# Fitting a helical minibinder to an sce7726 family protein

This site posed a problem of mixed chemistry. Arginines, acidic side chains, tryptophans and loop backbone lay close together, so a binder had to accommodate both kinds of charge while covering nonpolar surface. The target was an sce7726 family protein from Micrococcales, possibly just one domain of it.

Target sequence: MRDGEIRHALLQQLAADHAHDPDTRVWPELSLCLGEARVDVGVVNGALSGFEIKSARDRLTRLPRQREVYERCLDYVTIVIEERWSPTLASHVPEWWGVIVARQSGSRVMLDDVRPALRNSSVDPLAVAQLLWRDEAAAVVMDRGIRERTSRLTRWDLWDLLVEHLTLDELACTVRNHLRARPVREATALPTPDGAMSRSTAT

The starting design was an 80-residue minibinder that met the site with its first two helices: FPRRFLRYLARLDRRMERVLRAMRAEGDYGGAYRLNRLESQYYYAYEYARRTGSPYYRELLAEAIRALERFMEEYERRRQ

Folding the sequences together gives this model.
């Protein structure tokens, strides 16, 4: 199996699992901790969840760094592994990570939920704040009355202010709201009505 | 640091974010990673120059700023 086939199967499952929830958003390639790592699929709703895909072609050399970054940023982490990796990877992931096993069945990739993820207790407020774009961070700082003006502040100044003035719960909730409000390039490719083109013209 | 310099740094920071967002929108994650590495070097030099007033860290800051500007100018030129 190739990474793209596993990713496609995962995105289809996530779309189906969350079809009833208009507030859930799915983001491919979510950058964390200023790009120190990028999780293959992010999911945002009442929590920030990450799914890391490991196919048979992958090496595990990046996994220790990925683990460190994901632990600082994500409420839940699930590793999605090709069946071949299953016994080896048990020693490389924390017990709080969920596990999904990808199996080839004919021309399809089937996903098997082996264990659920548990909530992370080690989230770092600064790593959470750093998920915000400058405009978003500035808006929160101003809306919360922390500063009257932000035009001379850098992103680092703004993130530090958010960490100083918000609880982790307030900060995480605000961050999730902004992530959900963003234009989502590939994540909005959830199944659309078959063959129907919008009859919209530029009116 | 003088107010004019702080205003310049705020403009630089906005430019860095604009370039980063454009790179991610294009799927240029390698470029985005390189930009974030340069940003980290800049922030490190800025904090230590601010805290200490050291000529060494001020020179590192100047070098980091030049590297950022060069990287972003090259990116923006390629997009024309």
């Amino acid at each position: 199996m190739r990474d793209g086939e596993i990713r496609h199967a995962l995105l289809q499952q996530l779309a189906a699992d969350h079809a009833h929830d208009p507030d859930t958003r799915v983001w491919p390639e979510l950058s964390l901790c200023l790009g120190e790592a990028r999780v293959d699929v992010g999911v945002v709703n009442g929590a920030l969840s990450g799914f890391e895909i490991k196919s048979a072609r992958d090496r595990l050399t990046r996994l220790p760094r990925q683990r460190e970054v994901y632990e600082r940023c994500l409420d839940y982490v699930t590793i999605v592994i090709e069946e071949r990796w299953s016994p080896t990877l048990a020693s490389h992931v924390p017990e709080w990570w969920g596990v999904i096993v990808a199996r080839q069945s004919g021309s399809r990739v089937m996903l098997d939920d082996v264990r659920p993820a548990l909530r992370n207790s080690s989230v770092d407020p600064l790593a959470v704040a750093q998920l915000l774009w400058r405009d978003e961070a500035a808006a929160v700082v101003m809306d919360r009355g922390i500063r009257e003006r932000t035009s001379r502040l850098t992103r680092w100044d703004l993130w530090d202010l958010l960490v100083e003035h918000l609880t982790l719960d307030e900060l995480a909730c605000t961050v999730r709201n902004h992530l959900r409000a963003r234009p989502v390039r590939e994540a909005t490719a959830l199944p659309t009505p078959d063959g129907a083109m919008s009859r919209s013209t530029a009116t | 640091f003088p107010r004019r310099f702080l205003r310049y740094l705020a403009r630089l920071d906005r430019r860095m974010e604009r370039v980063l967002r454009a790179m991610r929108a294009e799927g240029d994650y390698g470029g985005a990673y390189r930009l974030n590495r340069l940003e980290s070097q800049y922030y490190y030099a800025y904090e230590y120059a601010r805290r200490t007033g050291s000529p060494y860290y001020r020179e590192l800051l100047a070098e980091a700023i030049r590297a950022l500007e060069r990287f972003m100018e090259e990116y923006e030129r390629r997009r024309q």

All structures and outcomes here were computed, and none was measured. Each mutant was compared with the parent sequence, meaning the best design up to that point.

## Around target Arg155 and the Leu34 loop

D13G/Y29W was predicted to be harmful. Binder Asp13 had lain against target Thr154 and Arg155, with a salt bridge to the arginine and a hydrogen bond to its backbone, while binder Tyr29 had rested on target Glu29 and Arg38. The mutant could not be placed reliably. Glycine removed the carboxylate and tryptophan added bulk, so either swap could have been responsible.

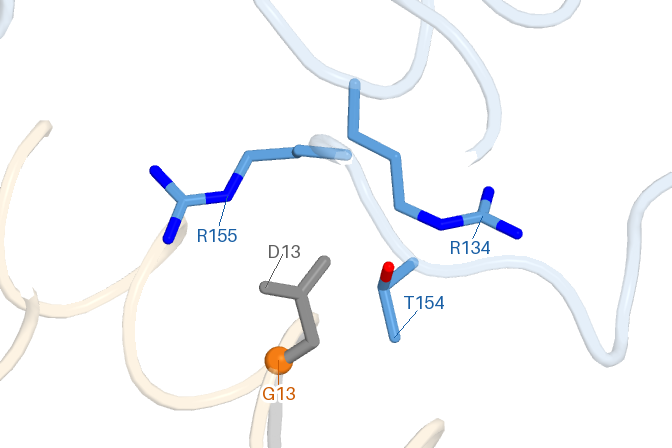
D13G laid onto the parent's pose near target Arg134, Thr154 and Arg155, with the old side chain gray, the new one orange and target residues blue. Here and below, any dashes link polar atoms that lie close in one sampled model; the text counts only contacts that most of the models share.

The predicted effect of E39Q was negative. Glu39, on the binder's second helix, had formed a salt bridge with target Arg155, and with glutamine there the docking became uncertain. Since the amide kept roughly the same shape, the missing charge was the likely cause.

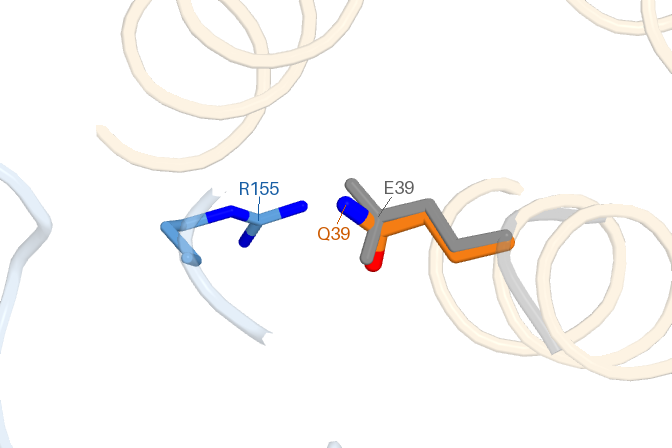
E39Q overlaid on the parent's pose beside target Arg155.

N36R underperformed in silico. Binder Asn36 had sat against target Leu34 and hydrogen-bonded to its backbone. The arginine mutant found no dependable binding mode, perhaps because a long, charged side chain fitted poorly so close to the loop.

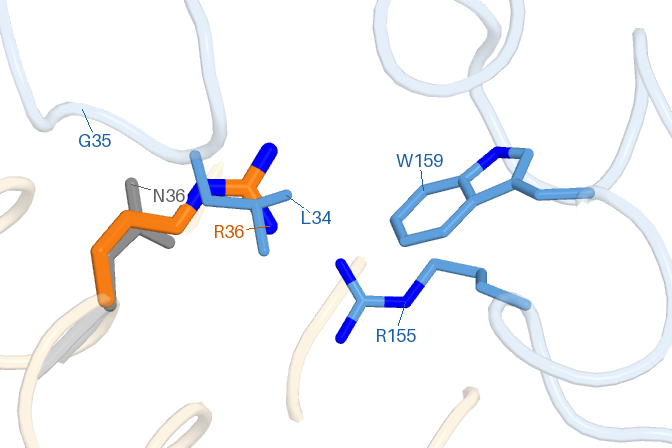
N36R overlaid on the parent's pose with target Leu34, Gly35, Arg155 and Trp159.

For E39R, the predicted effect was negative. The swap put a positive charge where binder Glu39 had paired with target Arg155, and no trustworthy complex emerged. Together with the glutamine result, this suggested that the position needed an acid.

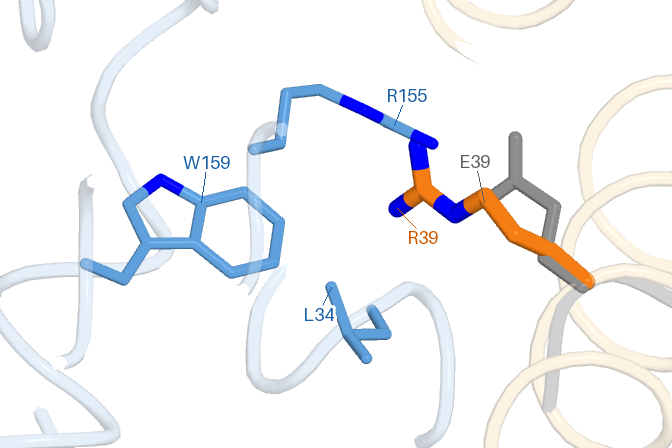
E39R overlaid on the parent's pose with target Leu34, Arg155 and Trp159.

D13E was predicted to be harmful. It kept the charge and added just one methylene, yet the binder's placement became unreliable. Aspartate had reached both the side chain and the backbone of target Arg155, an arrangement that probably depended on its exact length.

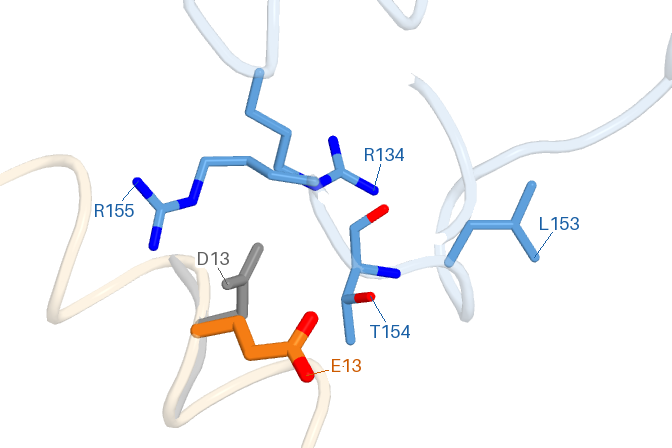
D13E overlaid on the parent's pose with target Arg134, Leu153, Thr154 and Arg155.

## Around target Trp133, Ser31 and Leu34

R21H/Y33N underperformed the parent sequence in silico. Arg21 on the binder's first helix had leaned on target Trp133, and Tyr33 on the second had covered target Gly35. Both replacements were shorter and may have given up that coverage, but with the docking uncertain, their effects could not be separated.

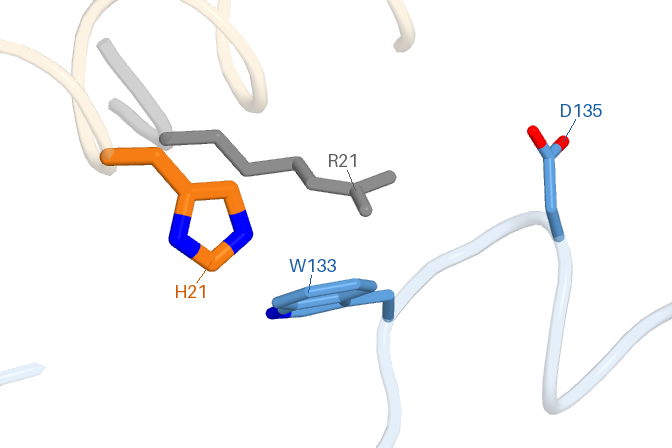
R21H near target Trp133 and Asp135.

R24D was predicted to be very helpful, and this mutant became the parent sequence. Binder Arg24 had lain against target Trp133, whereas aspartate hydrogen-bonded to target Ser31. The pose shifted as well: binder Leu20 met target Leu34, and binder Asn36 gained a hydrogen bond to the backbone of target Cys33 and a contact with Glu36. A short acid plausibly suited a spot near target Arg38 better than another arginine did, and the closer seating along the loop may have added to the gain.

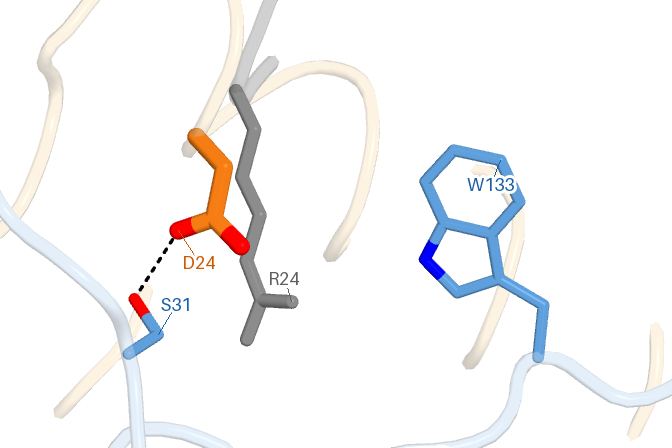
R24D with target Ser31 and Trp133.

L20N/N36A outperformed that new parent in silico, and both swaps were carried forward. Binder Leu20 had rested against target Leu34, and asparagine instead hydrogen-bonded to that residue's backbone. Binder Ala36 kept a nonpolar contact with Leu34 but gave up Asn36's hydrogen bonds to the Cys33 and Leu34 backbone, along with its contacts with Gly35 and Glu36. In effect, the job of bonding to the loop moved from the second helix to the first. Binder Arg3 also no longer sat close to the like charge of target Arg152 in this model. Neither swap was tested alone, so the credit belonged to the pair.

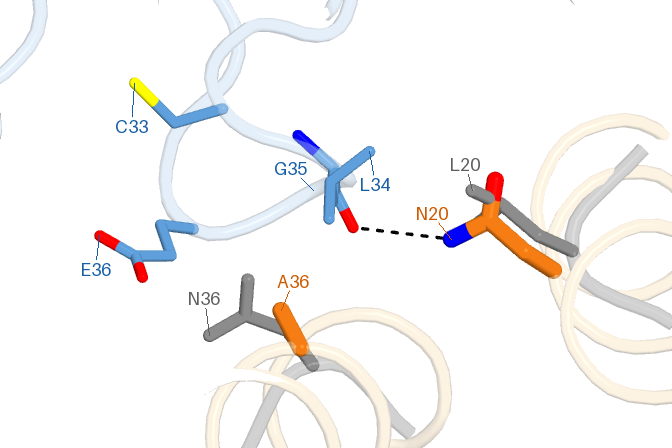
N36A and L20N along target Cys33, Leu34, Gly35 and Glu36.

The predicted effect of R21L/A25L was negative. Binder Leu21 still touched target Trp133, as arginine had, while Leu25 made no lasting contact where alanine had grazed target Arg185. Binder Asp24 traded its hydrogen bond to target Ser31 for a salt bridge with Arg38. Losing that bond, or arginine's ability to stack its charge on a tryptophan ring, may have mattered, but the contacts gave no clear explanation.

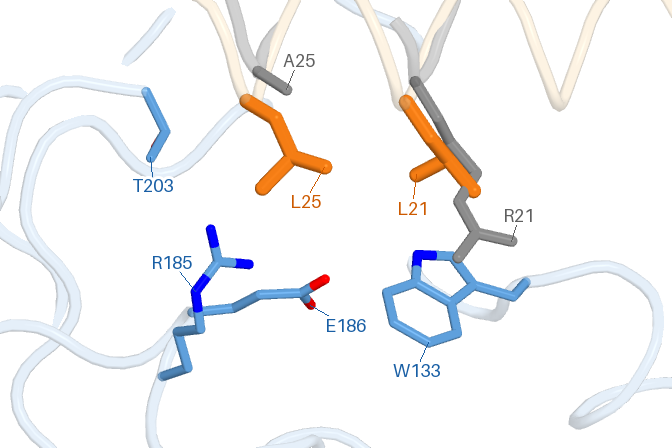
R21L and A25L with target Trp133, Arg185, Glu186 and Thr203.

A36E was predicted to be very harmful. Binder Ala36 had fitted against target Leu34, and glutamate left the complex without a reliable arrangement. Arginine had also fared poorly here in an earlier parent, so limited room for a long, charged side chain seemed a better explanation than the sign of the charge.

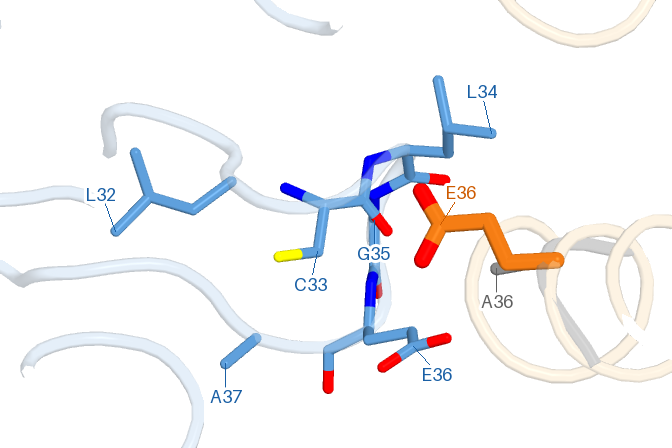
A36E overlaid on the parent's pose beside target residues Leu32 through Ala37.

## Around target Trp156, Arg155 and Arg38

L9G/E39Q underperformed by a wide margin in silico, and its docking was uncertain. Binder Leu9 had only brushed target Thr154, although glycine could have weakened the first helix. E39Q again removed the salt bridge to target Arg155 and was the stronger suspect, having already been unfavorable alone.

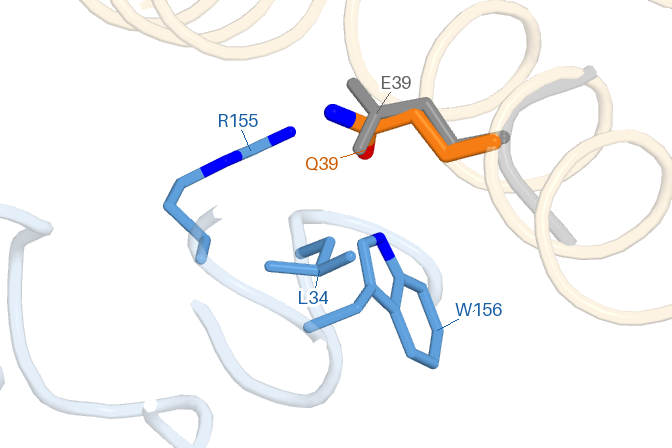
E39Q overlaid on the parent's pose with target Leu34, Arg155 and Trp156.

For S40Y/E47K, the predicted effect was positive, and this mutant became the parent sequence. Binder Ser40 had offered a hydrogen bond to target Glu36. Tyrosine instead nestled among target Cys33, Leu34, Glu36, Gln130 and Trp156 and hydrogen-bonded to Gln130, a natural role for a broad ring with a polar tip.

Further along the same helix, Lys47 made no persistent contact, but the swap removed an acid that had sat near target Asp160. Binder Tyr43 now reached Asp160, and binder Glu39 gained contact with target Leu34. Better filling and less repulsion were both plausible contributors, and no mutant separated them.

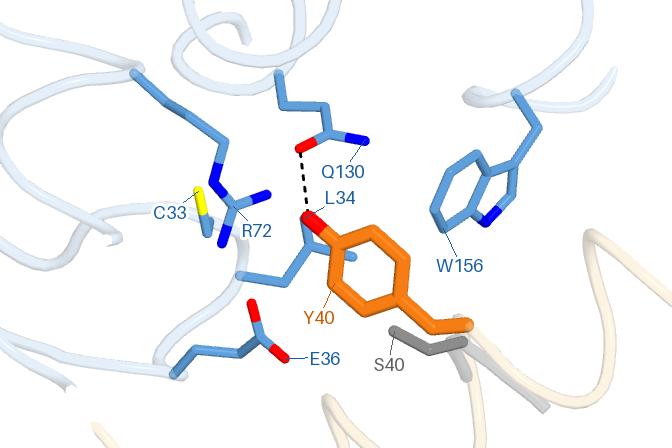
S40Y among target Cys33, Leu34, Glu36, Arg72, Gln130 and Trp156.

D13R/R14Y was predicted to be very harmful. Binder Arg14 had lain against target Arg134, despite their like charges, and hydrogen-bonded to the backbone of target Ser151. The mutant replaced it and also put a positive charge where Asp13 had paired with target Arg155. No credible pose resulted. The charge reversal was a likely cause, though tyrosine could have contributed.

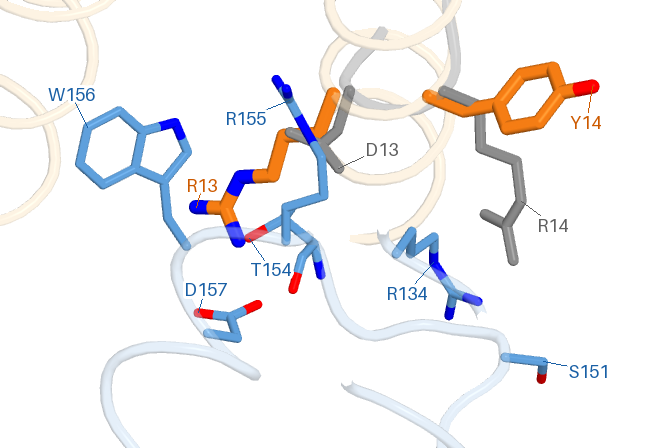
D13R and R14Y overlaid on the parent's pose with target Arg134, Ser151, Thr154, Arg155, Trp156 and Asp157.

D24P/Y29N was predicted to be harmless but no improvement, so the parent sequence stayed. In this parent, binder Asp24 had both a hydrogen bond to target Ser31 and a salt bridge with Arg38. Proline lost these but lay against Arg38 and hydrogen-bonded to it through its own backbone. Binder Asn29 replaced tyrosine's contact with Arg38 by a hydrogen bond, and binder Ala36 picked up target Gly35 and Glu36. The new contacts apparently compensated, so an acid at position 24 was not the only workable choice.

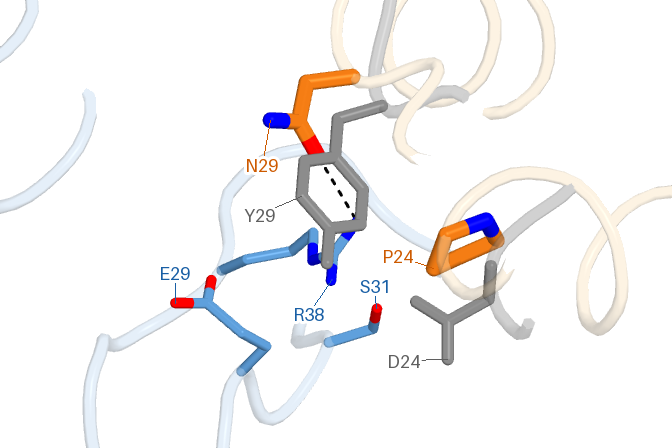
D24P and Y29N with target Glu29, Ser31 and Arg38.

## Along the target's Ser151 to Asp157 stretch

The predicted effect of D13M/R14K was strongly negative. The binder adopted a different pose, with Met13 against target Arg134, Arg152, Leu153 and Thr154 and without aspartate's bonds to Arg155. Binder Lys14 held no stable contact, having lost arginine's links to target Arg134 and Ser151. Methionine's nonpolar contacts apparently could not make up for the polar ones lost at these positions.

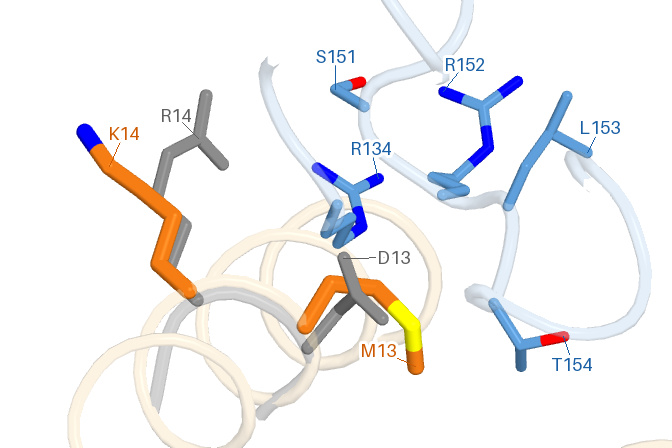
D13M and R14K, with the old binder laid onto the new pose, beside target Arg134, Ser151, Arg152, Leu153 and Thr154.

D13E/E39W fell far short of the parent sequence in silico and could not be docked with confidence. Both binder partners of target Arg155 changed at once. Position 13 took the longer acid that had already underperformed, while position 39, which also touched target Leu34, exchanged its charge for a bulky ring. Disrupted pairing with Arg155 was the probable reason.

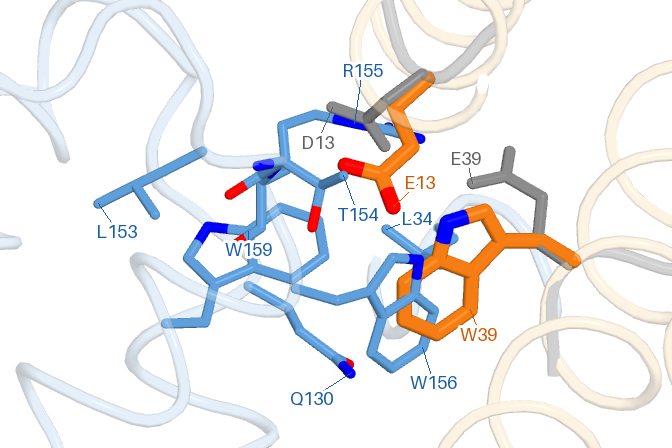
D13E and E39W overlaid on the parent's pose with target Leu34, Gln130, Leu153, Thr154, Arg155, Trp156 and Trp159.

With Y42W/Y46G, the predicted effect was neutral, and neither swap was kept. On the second helix, binder Trp42 settled against target Thr154 and Trp156, which tyrosine had only skimmed. Gly46 lost tyrosine's faint contact with target Asp157. Either both positions mattered little, or a gain at one offset a loss at the other.

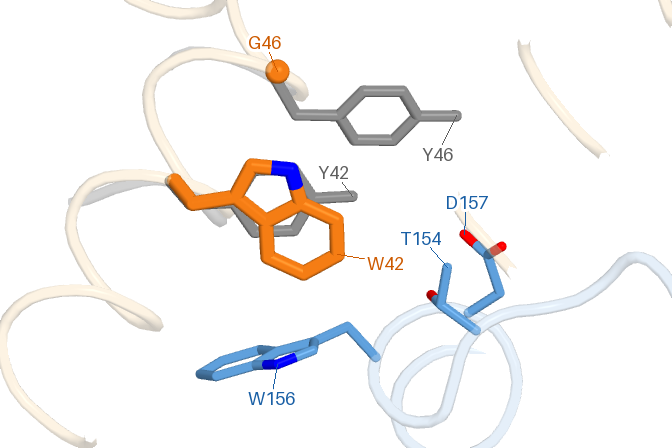
Y42W and Y46G with target Thr154, Trp156 and Asp157.

D13N was predicted to be harmful. Asparagine kept aspartate's size but lost its bonds to target Arg155, instead touching Arg134 and hydrogen-bonding to the backbone of Ser151 and Leu153. The pose shifted, bringing binder Leu6 onto target Arg152 and moving binder Ala10 from Arg152 to Ser151. Binder Arg7 and Arg14 escaped nearby like charges, but binder Glu17 came close to target Asp135. Set beside D13E, this suggested that position 13 needed both the charge and the short reach.

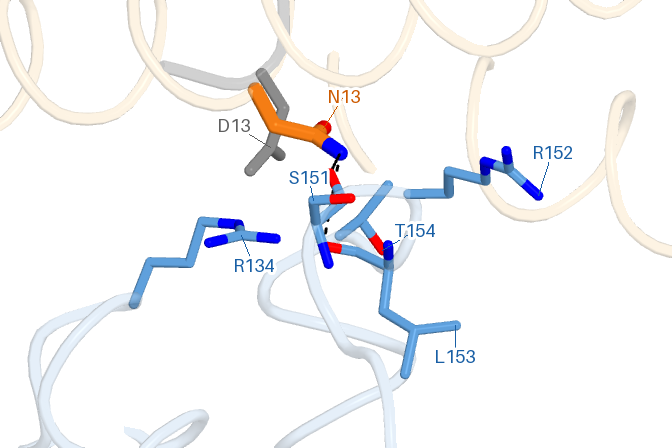
D13N, with the old binder laid onto the new pose, beside target Arg134, Ser151, Arg152, Leu153 and Thr154.

## The whole interface

The best design overall carried L20N/R24D/N36A/S40Y/E47K. It far outperformed the starting design in silico, and its interface was predicted with confidence.

Final sequence: FPRRFLRYLARLDRRMERVNRAMDAEGDYGGAYRLARLEYQYYYAYKYARRTGSPYYRELLAEAIRALERFMEEYERRRQ

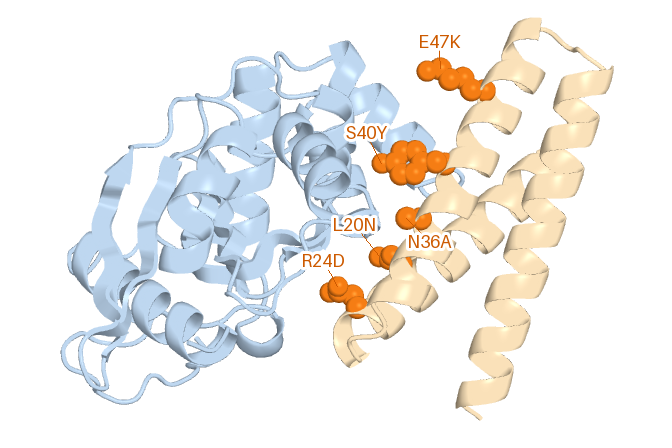
The final complex, with the target pale blue, the binder pale orange and the side chains that differ from the start shown as orange spheres.

The predictions favored a pair of binder acids on target Arg155: aspartate specifically at position 13, and glutamate at 39. Both were present from the start, and every mutant that altered either did worse. Nearby, binder Glu17 lay against target Trp133, Arg134 and Arg155, and Arg21 rested on Trp133, though neither was tested alone.

Along the target's Leu34 loop, the favored combination was an amide at binder position 20 to bond with the backbone and a small alanine at 36. Aspartate at 24, facing target Ser31 and Arg38, gave the largest predicted gain, although Pro24 with Asn29 did about as well. The predictions also favored tyrosine at 40, between target Leu34, Gln130 and Trp156, together with lysine in place of the acid at 47 near target Asp160.

The changes to avoid, by these predictions, were neutralizing or reversing either acid on Arg155, lengthening Asp13, putting a long charged side chain at 36, and returning to arginine at 24.